# Designing a minibinder against a Myxococcales YbjN domain protein

This site on a YbjN domain-containing protein from Myxococcales posed a problem of mixed chemistry. Leucines and methionines lay along a helix, bordered by acidic side chains and loops with exposed backbone. A binder had to cover the greasy part without burying polar groups that lacked a partner.

Target sequence: MGQLFDALERYFEDDDWHSERRDETTLEFRVDYGEGREWGCLALAIEDAEQFLFYSVLLERAPEDRRAELGEFVIRANYGLQVGNFELDLDDGEVRFKTSIDVEGTSLDHQLWRNLVDLNLMMMGVYYDGLMAVIGGDKTAAEAIAAIESRETSDA

Starting minibinder, 89 residues: DLWDELFDALGEFASRFIKSQNPRILAAMGRFRQALARSGGEDLQEIFERFRERIREEVGEEDEEAVEAYLERMEAIIEEIEEELEEER

Nothing here was measured: all structures and outcomes were computed predictions. At each step, a script applied several mutations to the baseline, meaning the best binder so far.

## Helix 2 and the target's loops

Step 1 combined P23T, R33V and Q34M. If tested, it should come out behind the starting design, which remained the baseline. The binder's Pro23 had rested on target Val83, its Arg33 had hydrogen-bonded to the backbone of target Tyr33, and its Gln34 had lain against target Trp17 and Leu121. Valine could not supply that hydrogen bond, but the variant had no reliable pose to confirm a cause.

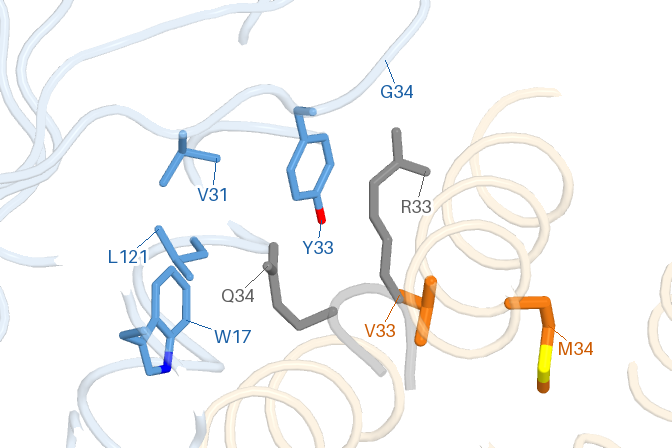
R33V and Q34M, overlaid on the earlier pose near target Trp17, Tyr33 and Leu121, with old side chains gray, new ones orange and target residues blue. Only one of the repeated predictions is pictured each time, with dashes for its possible hydrogen bonds; the text goes by what most predictions agree on, which may be fewer bonds.

Step 2 made F7Y, R16Q, A27V and R38K, a set predicted to be affinity-enhancing. The binder's Val27 pressed against target Asn115 and Leu119, which alanine had only grazed, and its Gln16 reached target Glu152. Binder Lys38 touched target Asp15 but gave up arginine's hydrogen bonds and its salt bridge to target Asp16. Binder Tyr7 found no steady partner. Better filling at position 27 may have helped, and all four mutations were carried forward.

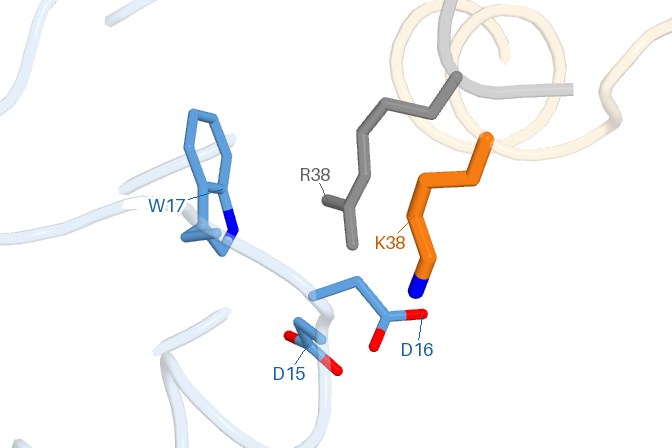
R38K beside target Asp15, Asp16 and Trp17.

## The hydrophobic center and its rim

Step 3, with A14G, L26F and Q34M, was expected to weaken binding greatly and was dropped. The binder's Ala14 had skimmed target Met122 and Val126, its Leu26 had met target Leu119, and its Gln34 had met target Trp17, Asp118 and Leu121. Glycine can destabilize a helix and phenylalanine needs more room, but no dependable complex emerged to test either idea.

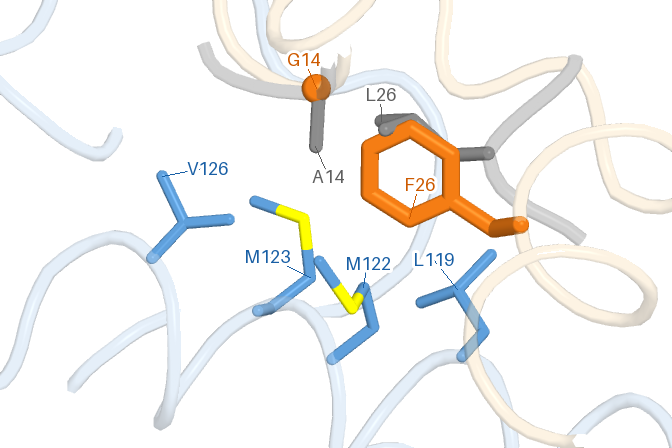
L26F and A14G near target Leu119, Met122, Met123 and Val126.

After Q16H, R33I and K38Q in step 4, the predicted affinity was far lower, and the baseline stood. The replaced residues had contacted target Glu152, Tyr33 and Asp15, respectively. The variant could not be placed with confidence, perhaps because isoleucine could not make the hydrogen bonds of binder Arg33.

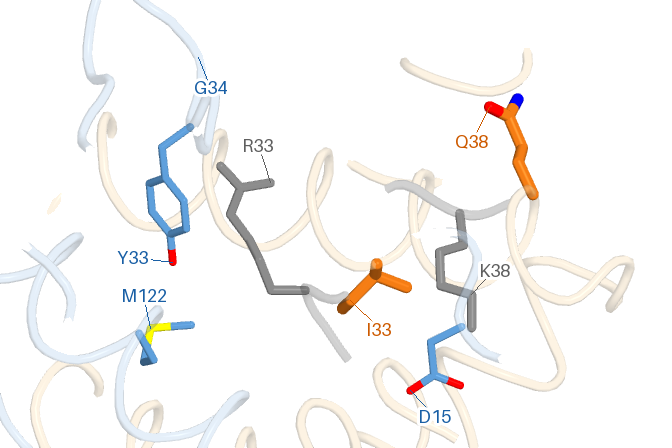
K38Q and R33I, overlaid on the earlier pose near target Asp15, Tyr33 and Gly34.

With P23T, R24Q and Q34M in step 5, the computed affinity rose, giving a new baseline. Binder Met34 lay among target Trp17, Val31, Tyr33 and Leu121, a nonpolar setting suited to methionine. The binder's Thr23 added contact with target Leu119, and its Gln24 hydrogen-bonded to target Asn115, where arginine had found no partner. Two of these mutations had appeared in step 1, which cast suspicion on R33V there, although the baselines differed.

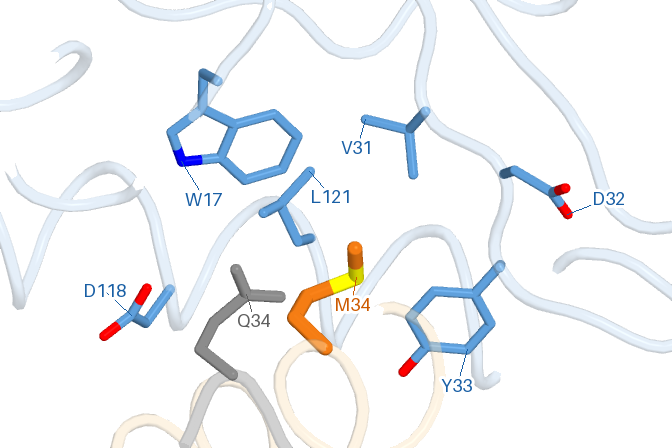
Q34M among target Trp17, Val31, Tyr33 and Leu121.

## The acidic patch and the target's Gln82 loop

Step 6 introduced D8V, M29V and R31N. In a binding test, this variant should fall far behind the baseline, and it was discarded. Binder Arg31 had formed salt bridges with target Asp15 and Asp118, whereas the shorter, neutral asparagine hardly reached the latter. The binder also lost a backbone hydrogen bond from position 8 to target Arg151, while its Val29 still touched target Met122. The missing charge pairing was a plausible cause, though it was not isolated.

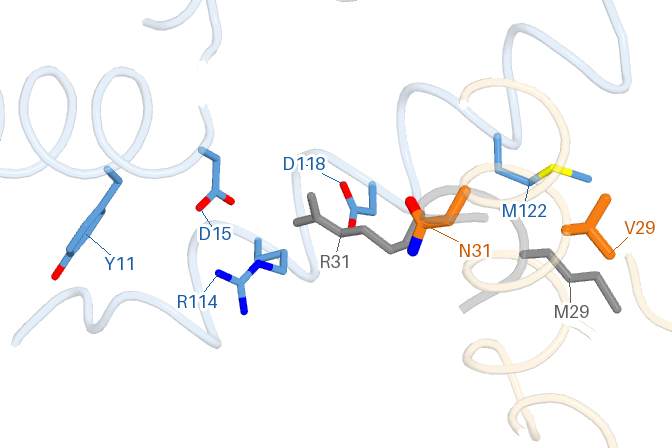
R31N and M29V near target Asp15, Arg114, Asp118 and Met122.

Step 7 paired Q21L with T23S, was modelled as affinity-reducing and was not kept. Both new residues hydrogen-bonded through their backbones to target Gln82, but serine lacked threonine's contact with target Leu119. Farther away, binder Met34 lost touch with target Tyr33. These mixed changes did not clearly explain the result.

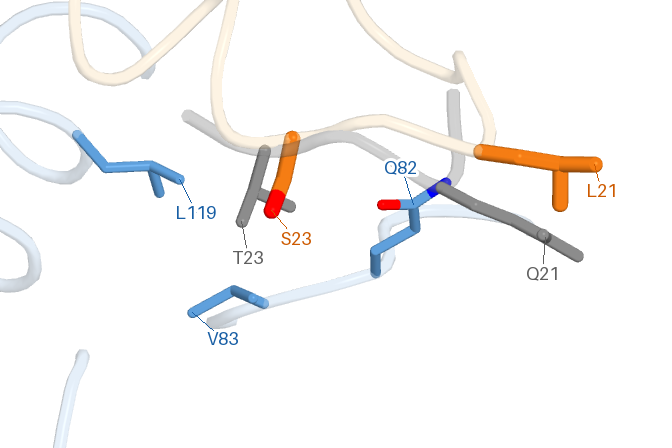
T23S and Q21L beside target Gln82, Val83 and Leu119.

## The strand around target Tyr33

Step 8, R33Q with M34I, was expected to weaken binding sharply and was set aside. No trustworthy pose was found. Glutamine may have been too short to reach the backbone of target Tyr33, and branched isoleucine may have fitted methionine's pocket poorly.

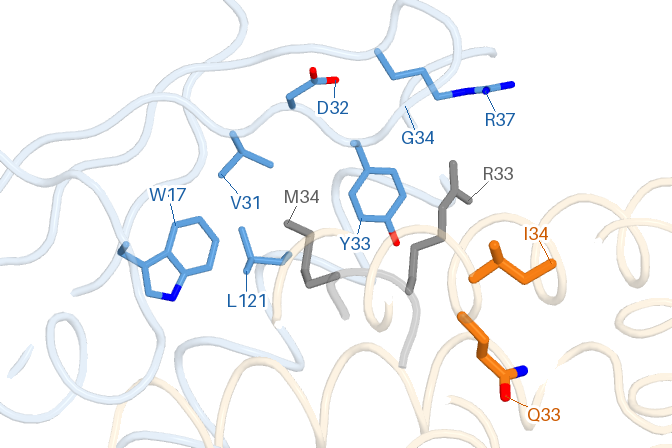
M34I and R33Q, overlaid on the earlier pose near target Trp17, Val31, Tyr33 and Leu121.

After A14K, R31K, R33Y and A37V in step 9, the modelled affinity was much lower, so the baseline held. Two binder alanines that had only brushed the target became larger, while the arginines facing the target's acidic patch and strand were both replaced. With the binding mode unresolved, these effects could not be separated.

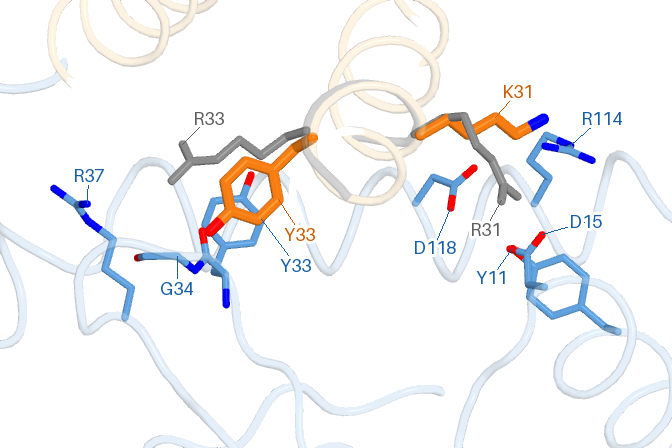
R31K and R33Y, overlaid on the earlier pose near target Asp15, Tyr33 and Asp118.

With R33Y and K38Q in step 10, the predicted affinity fell steeply, and neither was kept. The binder's Arg33 and Lys38 had hydrogen-bonded to the target backbone at Tyr33 and Asp15, respectively. The variant had no settled pose. Any relief from removing a positive charge near target Arg37 was apparently outweighed.

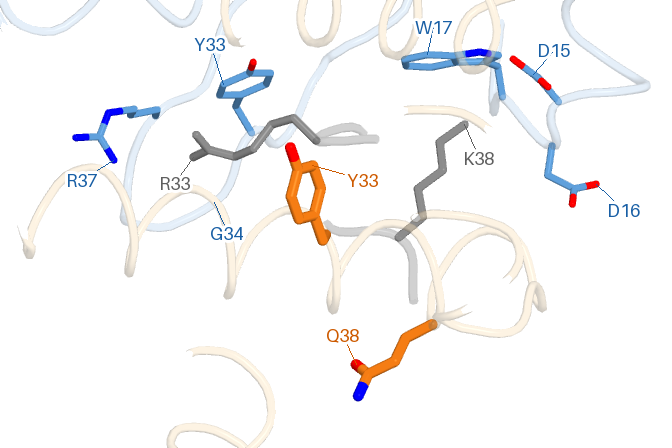
K38Q and R33Y, overlaid on the earlier pose near target Asp15, Asp16, Tyr33 and Arg37.

Step 11 made F13L, S15A and R33V. If tested, it should trail the baseline by a wide margin, and it was dropped. The binder's Phe13 had made no steady contact, and its Ser15 had only grazed target Ile148 and Arg151. Placement was again uncertain. Losing binder Arg33 was the simplest explanation, although F13L could have disturbed the binder's own fold.

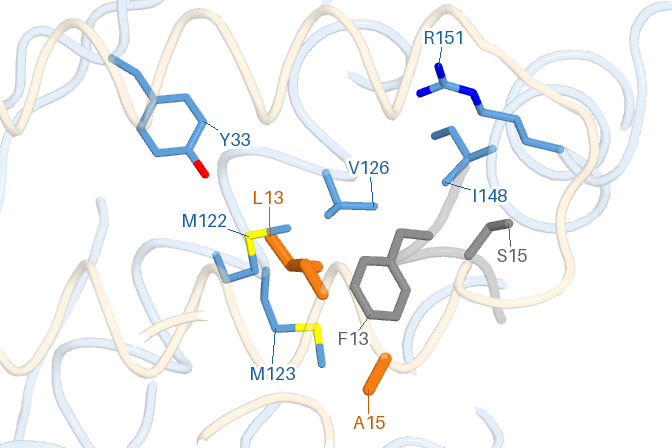
F13L and S15A, overlaid on the earlier pose near target Met122, Val126, Ile148 and Arg151.

## The target's central helix and its flanks

Step 12 combined Q21G and G30N, was predicted to be affinity-enhancing and became the baseline. Binder Gly30 had scarcely touched the target, whereas asparagine hydrogen-bonded to target Asp118 and fitted against target Leu121 and Met122. Binder position 21 stayed at the fringe of target Gln82. The contacts therefore pointed to G30N, though it was never tried alone.

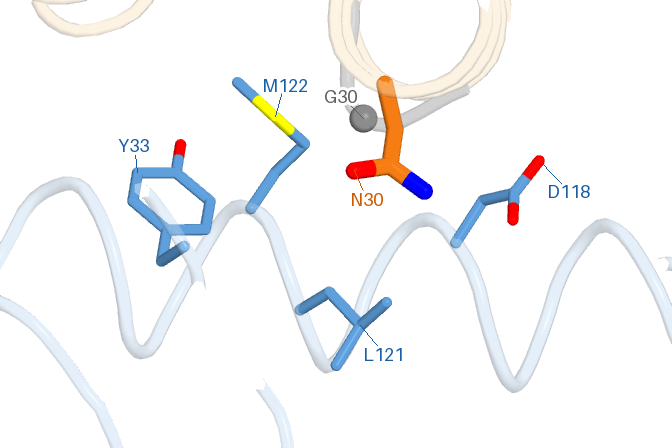
G30N against target Asp118, Leu121 and Met122.

Step 13, with D4A, A14G and L26F, was expected to weaken binding and was not carried forward. D4A removed a negative charge near target Glu35, and binder Phe26 spread from target Leu119 onto Met122 and Met123. However, the binder's Gly14 made no steady contact, and its Asn30 lost target Leu121. As in step 3, crowding by the ring or a looser helix may have been responsible.

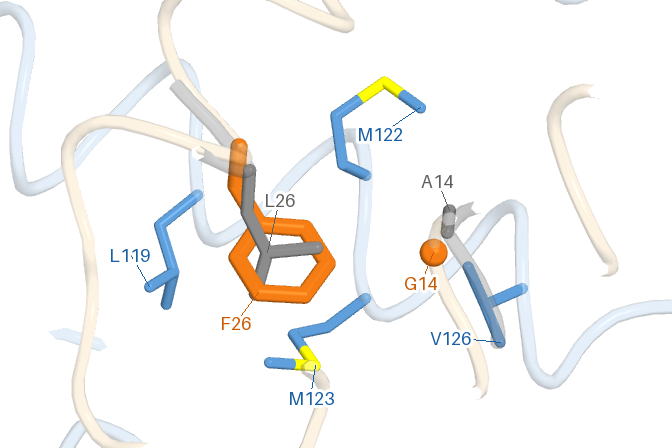
L26F and A14G beside target Leu119, Met122, Met123 and Val126.

After Y7D, Q16I, I18G and V27A in step 14, the computed affinity was far lower, leaving the baseline unchanged. The binder's Tyr7 had lain on target Glu35, its Ile18 on target Met123, Val126 and Tyr127, and its Val27 on target Arg114 and Asp118. Its Gln16 had no steady partner by then. No credible pose emerged, so charge repulsion at position 7, a flexible glycine and reduced packing all remained possible causes.

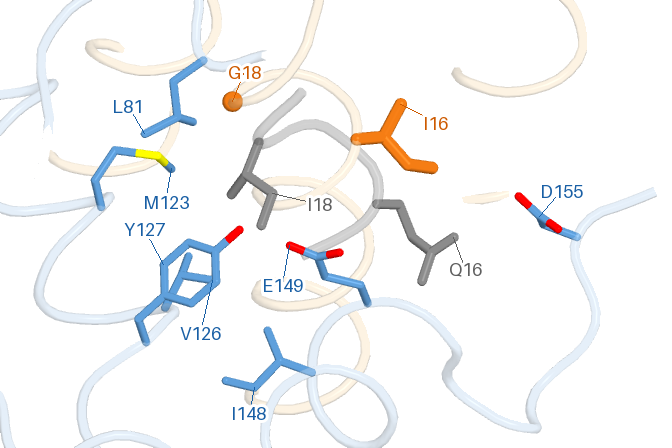
I18G and Q16I near target Met123, Val126, Tyr127 and Ile148.

With D4A, I18A and A37Q in step 15, the predicted affinity rose, and all three were kept. Binder Gln37 hydrogen-bonded to the backbone of target Asp32 and Tyr33, which alanine had not engaged. D4A removed a like charge beside target Glu35, though binder Asp1 now lay near it. Binder Ala18 retained only target Met123, while binder Ser15 gained a hydrogen bond to the backbone of target Ile148. A large side chain at position 18 thus appeared dispensable in this combination.

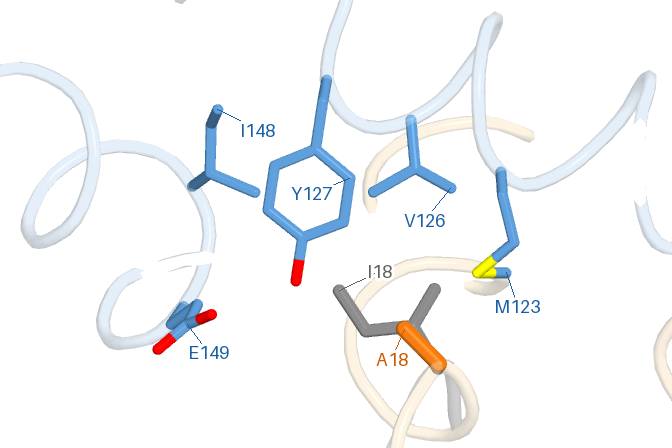
I18A near target Met123, Val126, Tyr127 and Ile148.

## The whole interface

The design from step 15 was the best overall. It was predicted to bind far better than the start, and its interface was modelled with confidence.

Final sequence: DLWAELYDALGEFASQFAKSGNTQILVAMNRFRMALQKSGGEDLQEIFERFRERIREEVGEEDEEAVEAYLERMEAIIEEIEEELEEER

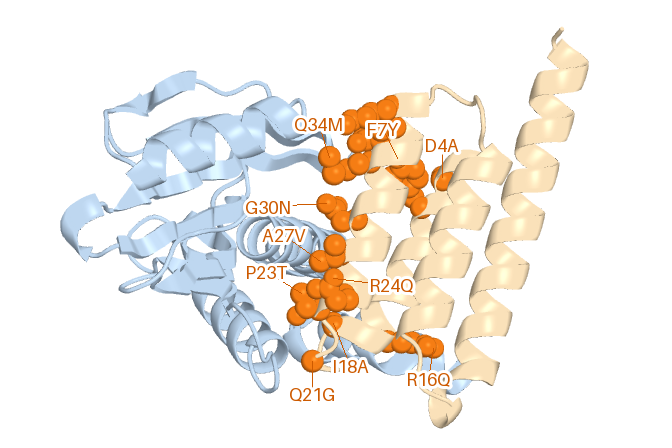
The final complex, with the target pale blue, the binder pale orange and side chains that differ from the start as orange spheres.

The predictions favored moderate nonpolar side chains over the target's central helix: binder Leu26, Val27 and Met29, with alanine sufficient at 18. Beside them, binder Thr23 added packing, and the amides of binder Gln24 and Asn30 hydrogen-bonded to target Asn115 and Asp118. Binder Met34 arrived in a favored set, but its pocket contacts did not persist in the final model.

At the rim, the predictions favored long hydrogen-bond donors. Binder Arg33 and Gln37 engaged the backbone of the target's strand, binder Arg31 paired with target Asp15 and Asp118, and binder Lys38 paired with target Asp16. Binder Lys19, which was never varied, bonded to the backbone of target Arg76, Ala77 and Tyr79 and formed a salt bridge with target Glu149.

The clearest thing to avoid was replacing binder Arg33, since every variant without it lost a reliable pose. The predictions also went against sets that replaced binder Arg31, put glycine at 14 or 18 in helix 1, or placed phenylalanine at 26. Because mutations always came in groups, each of these preferences remained an inference.